Researcher: This site on a glutaredoxin domain-containing protein from Methanomicrobiales mixes nonpolar side chains with charges and exposed backbone. A binder has to cover the greasy parts without stranding polar groups away from water.

The target sequence is: MAEVILYSQEKHPQCEVLKGALREQGVPYQEINIRTPEAVSELKRHGCLALEPPVIGVRMQDRFANVLTNDDLFWDGNLIREAVRDLVTGIR

The starting design, an 85-residue helical minibinder, is: GLSPEEAYRALEVALKFHQNRLLAMRAFRREHGKKGEERLLAMADDAVEQIVEYLLEAGVSPELVEELEDEIEERIEEIVEEVLA

Backbone model:
């Protein structure tokens, strides 16, 4: 079963932009605070060292099938909406 | 430090992570033409640097990381070729 996981931070404008885009597309997601030790450990176990929020991924059981970091999601301060669309489409 | 076997396992974990993120940007590259390709190549260069940092943080000796850097670059180039295909 594929799950969309959003690693986020409170009061973070880019996280709010991403959440808005996910809601507009009707995508259910689990939100996890990126600063928790559990989130840091899970991301590190899957190869992600840089933890600037947001980080979004599709998890299938114990692995990430698709993952995008802050640097992948935003270009020139704007959300790359086709990246979100393609991430979500890959779970269908 | 880590044994060579542990270092290669860490390398494969990091390579899988960056492969997934680079492949996820395929549509972006196509929709933005040459500028999208330039962005992808910049992401690939950044991925090499991030893998090196990941291995050092995992405890791989700097000497072994230096020996692996050419392999890291080759593996990332293969992924980029796949994305551009």
């Amino acid at each position: 079963m594929a799950e969309v996981i959003l690693y986020s931070q409170e009061k973070h404008p880019q996280c709010e932009v991403l959440k808005g885009a996910l809601r507009e597309q009707g995508v259910p997601y689990q939100e996890i605070n990126i600063r928790t030790p559990e989130a840091v450990s899970e991301l590190k176990r899957h190869g992600c060292l840089a933890l600037e929020p947001p980080v979004i991924g599709v998890r299938m059981q114990d692995r990430f099938a698709n993952v995008l970091t802050n640097d992948d999601l935003f270009w020139d301060g704007n959300l790359i909406r086709e990246a979100v669309r393609d991430l979500v489409t890959g779970i269908r | 430090g880590l044994s060579p076997e542990e270092a290669y396992r860490a390398l494969e974990v990091a390579l899988k992570f960056h492969q997934n993120r680079l492949l996820a940007m395929r549509a972006f590259r196509r929709e933005h033409g040459k500028k999208g390709e330039e962005r992808l190549l910049a992401m690939a260069d950044d991925a090499v640097e991030q893998i090196v940092e990941y291995l050092l943080e995992a405890g791989v000796s700097p000497e072994l990381v230096e020996e692996l850097e050419d392999e890291i670059e080759e593996r990332i180039e293969e992924i980029v070729e796949e994305v551009l295909a």

Modeller: All structures and effects here come from computational prediction, with no measurement of binding.

Researcher: Binder N20, in helix 1, only grazes target F64, A65 and V67. What does N20I do?

Modeller: Predicted binding is much weaker, and the mutant has no reliable placement on the target. Isoleucine branches near its backbone, which may fit poorly against this target strand.

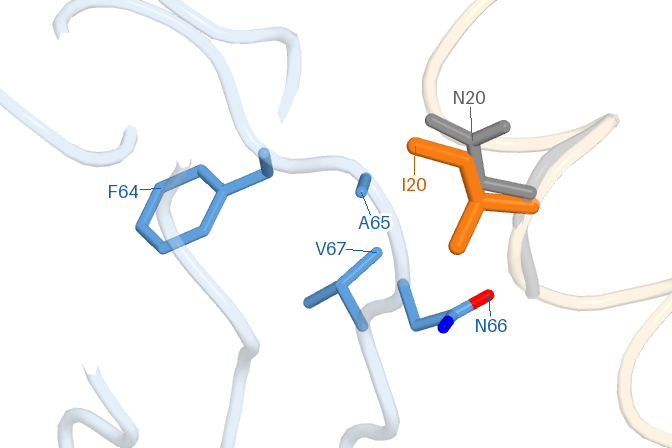
N20I overlaid on the parent's pose, with the old side chain gray, the new one orange, and target F64, A65, N66 and V67 blue. Only one of the repeated predictions is pictured each time, with dashes for its possible hydrogen bonds; only those that persist from model to model count as bonds in the text.

Researcher: F28, also in helix 1, rests against target W75 and I80. What about F28Q?

Modeller: A large predicted loss, with no dependable pose. A polar amide is probably a poor partner for these hydrophobic residues.

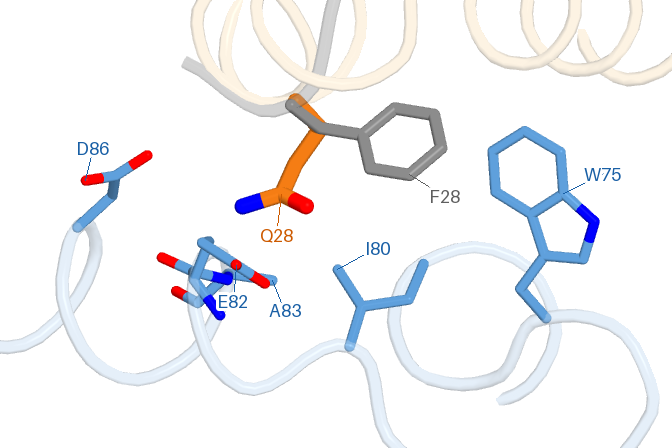
F28Q with target W75, I80 and E82.

Researcher: V13 in helix 1 contacts target H46, while R39 in helix 2 hydrogen-bonds to the backbone of target D71. And V13M+R39Y?

Modeller: The predicted effect is strongly negative. The complex becomes uncertain, so contacts cannot say which change is responsible.

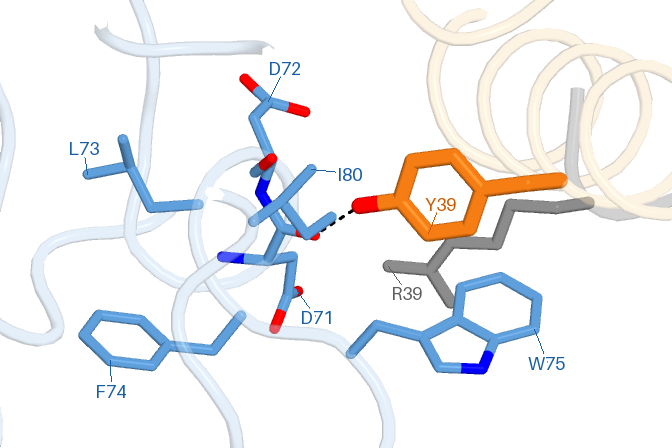
R39Y with target D71, F74 and W75.

Researcher: Helix 1's E31 forms a salt bridge with target R85 but touches the like-charged E82. How does E31D fare?

Modeller: Predicted binding is about the same. D31 has no stable contact, and binder R21 shifts its packing from target D72 to V67. Losing an attraction and a repulsion together may balance out.

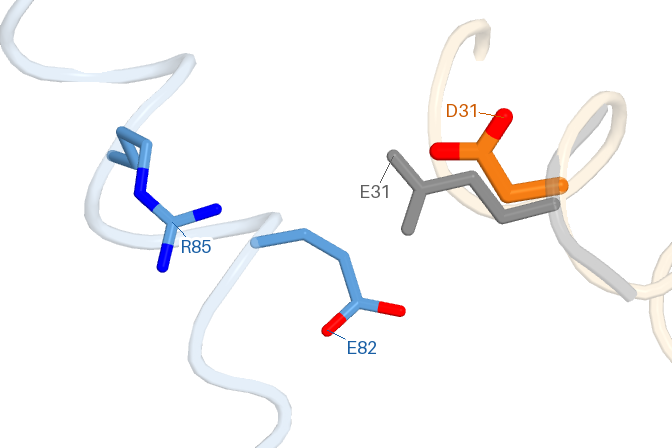
E31D with target E82 and R85.

Researcher: What about N20F, where asparagine skims target F64, A65 and V67?

Modeller: It is computed to be unfavorable, and the pose is unreliable. A rigid ring may be hard to accommodate beside the strand.

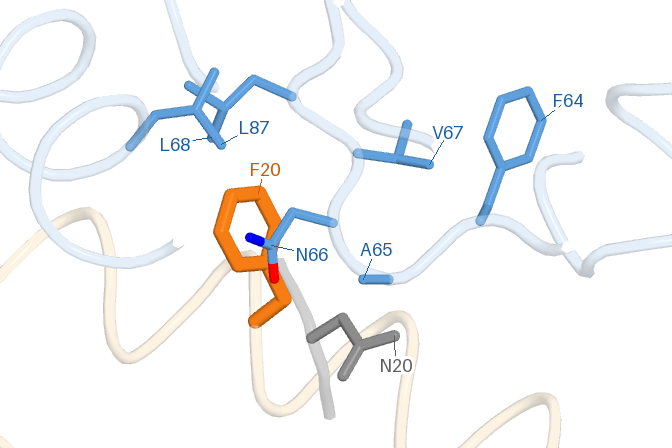
N20F with target F64, A65, N66 and V67.

Researcher: Binder D70, in helix 3, has no lasting target contact. Does D70E matter?

Modeller: The predicted effect is neutral. Glutamate also makes no steady contact, as expected away from the interface.

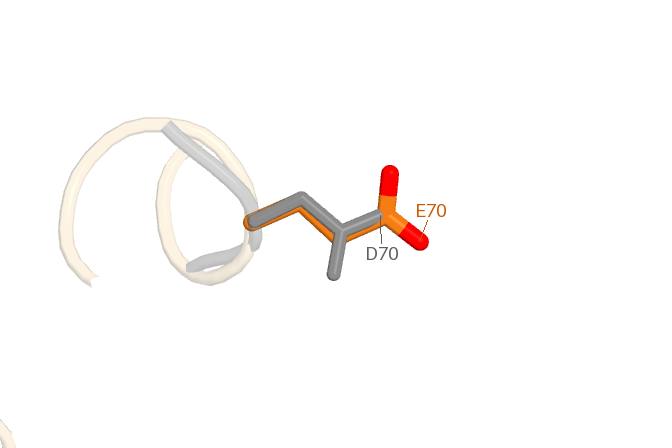
D70E, with no target residue near enough to draw.

Researcher: And N20M, at that light contact with target F64, A65 and V67?

Modeller: Predicted binding is essentially unchanged. M20 settles against F64; its flexible, unbranched chain may adapt where isoleucine and phenylalanine cannot.

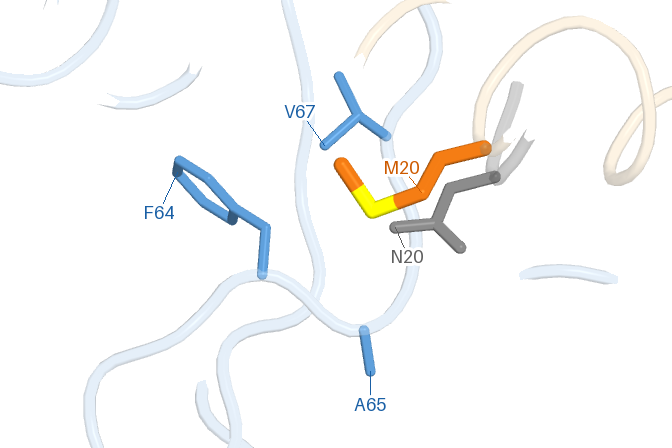
N20M with target F64, A65 and V67.

Researcher: F28Y adds a hydroxyl to the ring touching target W75 and I80. What follows?

Modeller: Neither a predicted gain nor a loss. Y28 keeps I80 but not W75, and probably retains enough nonpolar surface. The parent sequence is still the starting design.

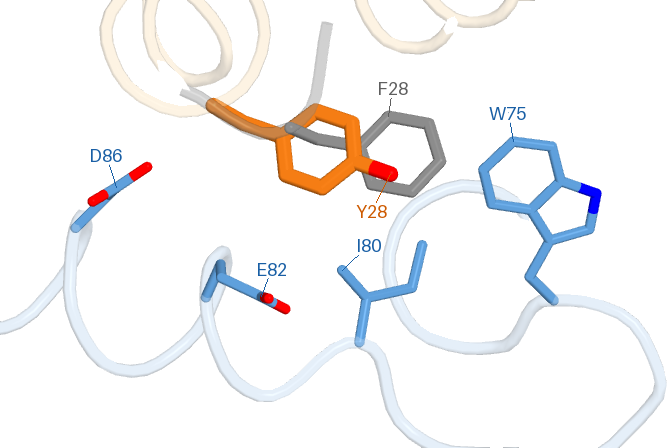
F28Y with target W75 and I80.

Researcher: A24 in helix 1 touches target L68. What does A24F do?

Modeller: It is predicted to improve binding and enters the parent sequence. F24 keeps L68 and reaches target A83, D86 and L87, probably filling a largely hydrophobic space between strand and helix.

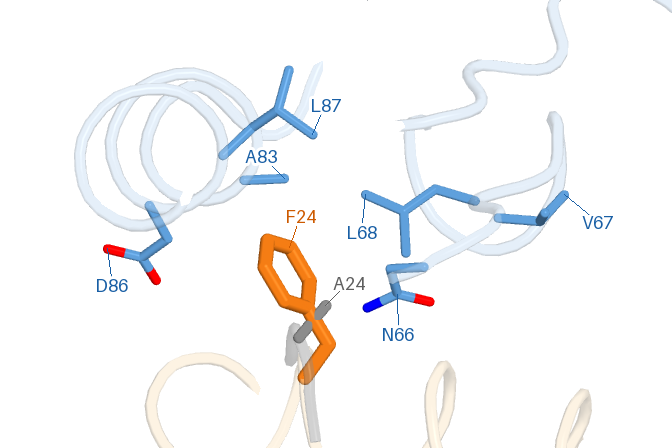
A24F with target L68, A83, D86 and L87.

Researcher: In helix 1, F17 lies against target G47, C48, V67 and T69, while A27 has no steady partner. What about F17H+A27G?

Modeller: Predicted binding is stronger, and both changes carry forward. H17 keeps those contacts except T69, and G27 brushes target D86. A smaller, polar ring may suit the target loop, but the contacts offer no clear explanation, and neither change is isolated.

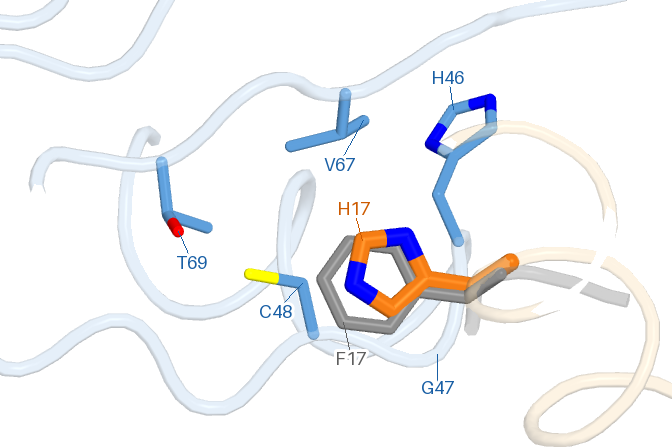
F17H with target G47, C48, V67 and T69.

Researcher: M43 in helix 2 scarcely reaches target D72. And M43K?

Modeller: A predicted gain, so it joins the parent sequence. K43 forms salt bridges with target D71 and D72 and hydrogen-bonds to D71's backbone, while binder R39 gains a salt bridge to D71. Positive charge likely complements this acidic patch.

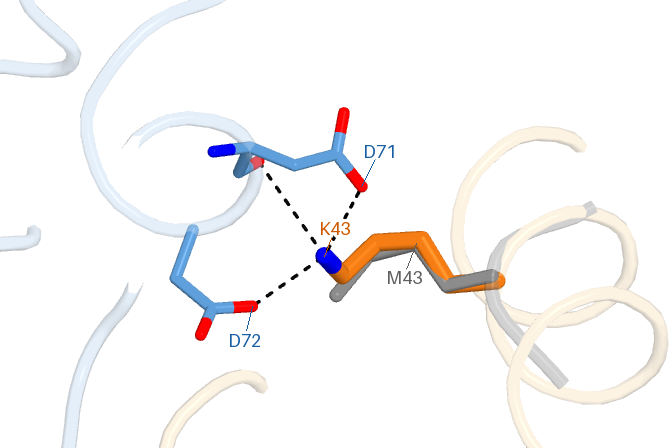
M43K with target D71 and D72.

Researcher: Binder F24 contacts target L68, A83, D86 and L87, and F28 contacts target W75 and I80. How does F24I+F28L compare?

Modeller: It is predicted to impair binding severely. Both positions keep their partners, and new contacts appear, including I24 with target N66. However, hydrogen bonds vanish between binder N20's backbone and N66, and between binder H32 and target E82. The helix may sit differently, though this mutant cannot separate the changes.

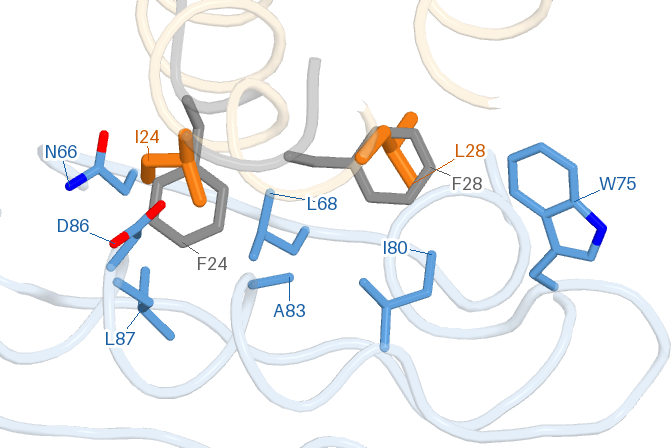
F24I+F28L with target N66, L68, W75, I80 and L87.

Researcher: In the current parent, N20 hydrogen-bonds to target A65's backbone and, through its own backbone, to N66. F24 spans target L68, A83, D86 and L87. What about N20S+F24M?

Modeller: The predicted effect is negative. S20 only brushes A65 and N66, while M24 trades A83 for N66. The lost hydrogen bonds, the missing ring or both could be responsible.

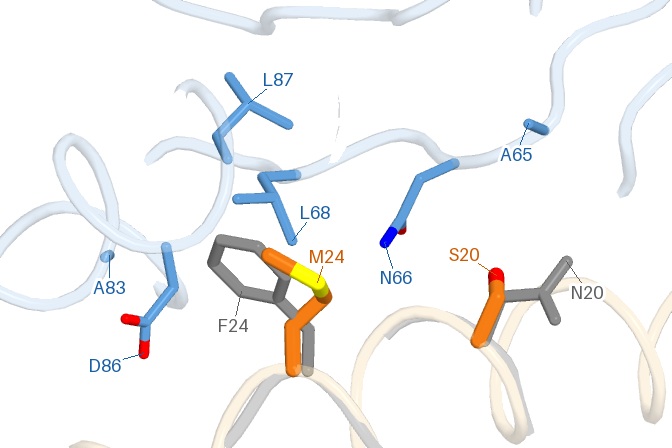
N20S+F24M with target A65, N66, L68 and A83.

Researcher: And F28L+E31D, where F28 covers target W75 and I80, and E31 pairs with target R85 near E82?

Modeller: Predicted binding holds level, and the parent sequence stays. L28 keeps both partners, suggesting an aliphatic side chain can serve here. D31 loses R85 and touches E82. Binder H32 loses its bond to E82, while binder R30 gains a possibly compensating salt bridge with target D86.

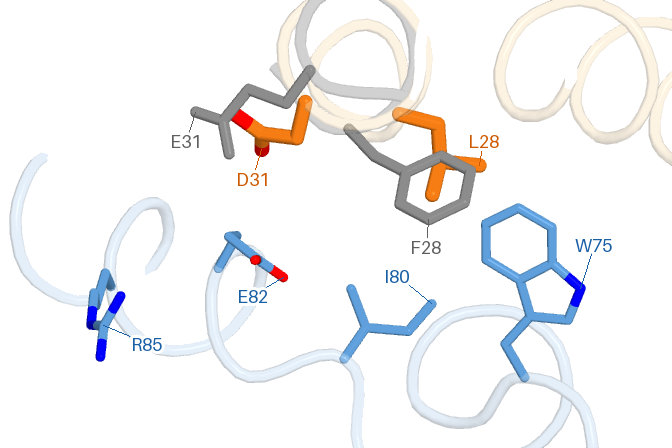
F28L+E31D with target W75, I80, E82 and R85.

Researcher: What does F24I do alone, replacing the ring against target L68, A83, D86 and L87?

Modeller: It is computed to be highly unfavorable. I24 loses A83, and binder N20 again loses its backbone bond to target N66. This change could therefore account for the F24I+F28L result. Shape apparently matters here beyond hydrophobicity.

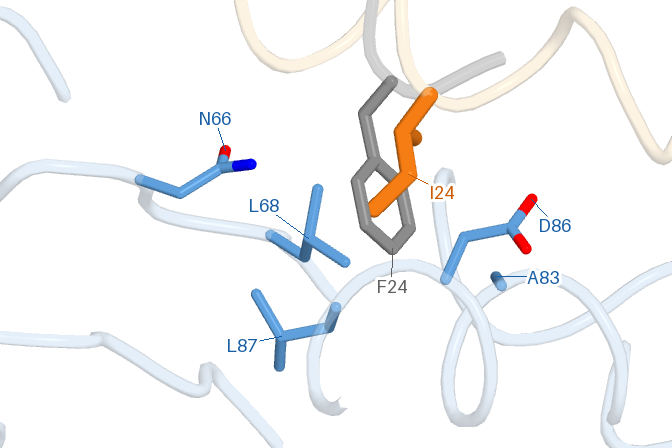
F24I with target N66, L68, A83, D86 and L87.

Researcher: Binder R39 now hydrogen-bonds to the backbones of target D71 and F74, forms a salt bridge with D71 and leans on W75. What about R39A?

Modeller: Predicted binding is far weaker. A39 makes no stable contact, and binder K43 loses its salt bridges to target D71 and D72. Arginine probably anchors this region and helps position the lysine.

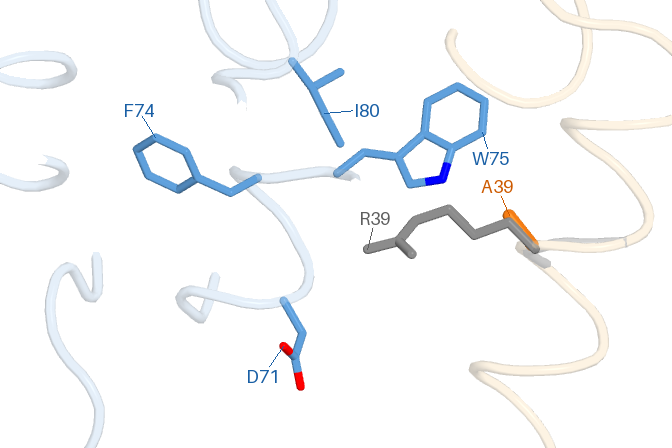
R39A with target D71, F74, W75 and I80.

Researcher: Which design comes out best overall?

Modeller: The one carrying F17H+A24F+A27G+M43K, with a confidently modelled interface and much stronger predicted binding than the start.

Its sequence is: GLSPEEAYRALEVALKHHQNRLLFMRGFRREHGKKGEERLLAKADDAVEQIVEYLLEAGVSPELVEELEDEIEERIEEIVEEVLA

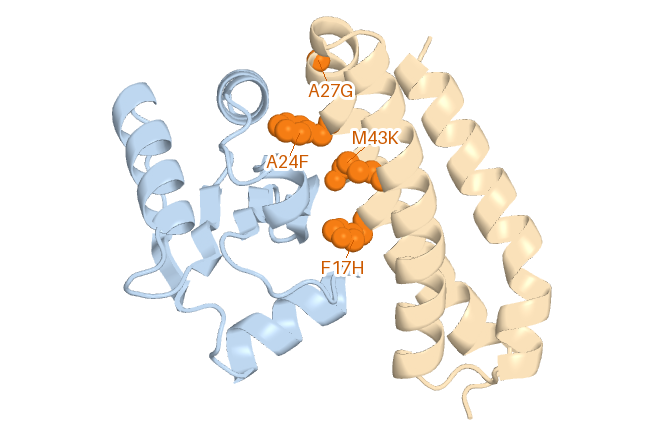
The final complex, with the target pale blue, the binder pale orange and side chains that differ from the start as orange spheres.

Researcher: So what does this target want from a binder?

Modeller: The predictions favor hydrophobic packing from helix 1 and positive charge from helix 2. Binder position 24 does best with phenylalanine, reaching from target L68 to A83 and L87. Position 28 needs nonpolar surface near target W75 and I80: phenylalanine, tyrosine or, at least alongside E31D, leucine. Arginine at 39 and lysine at 43 suit the target's acidic D71 and D72 and nearby backbone.

Binder N20 supplies hydrogen bonds to the target strand, though methionine is tolerated in the starting design. H17 and G27 are favored as a pair. Binder V13, Y54 and E57 cover the target's K44 to L49 stretch, but their individual preferences remain unknown. Swapping one acid for another at binder 31 or 70 makes little difference.

The predictions argue against isoleucine or phenylalanine at 20, isoleucine at 24, glutamine at 28 and alanine at 39, as well as the combinations V13M+R39Y and N20S+F24M.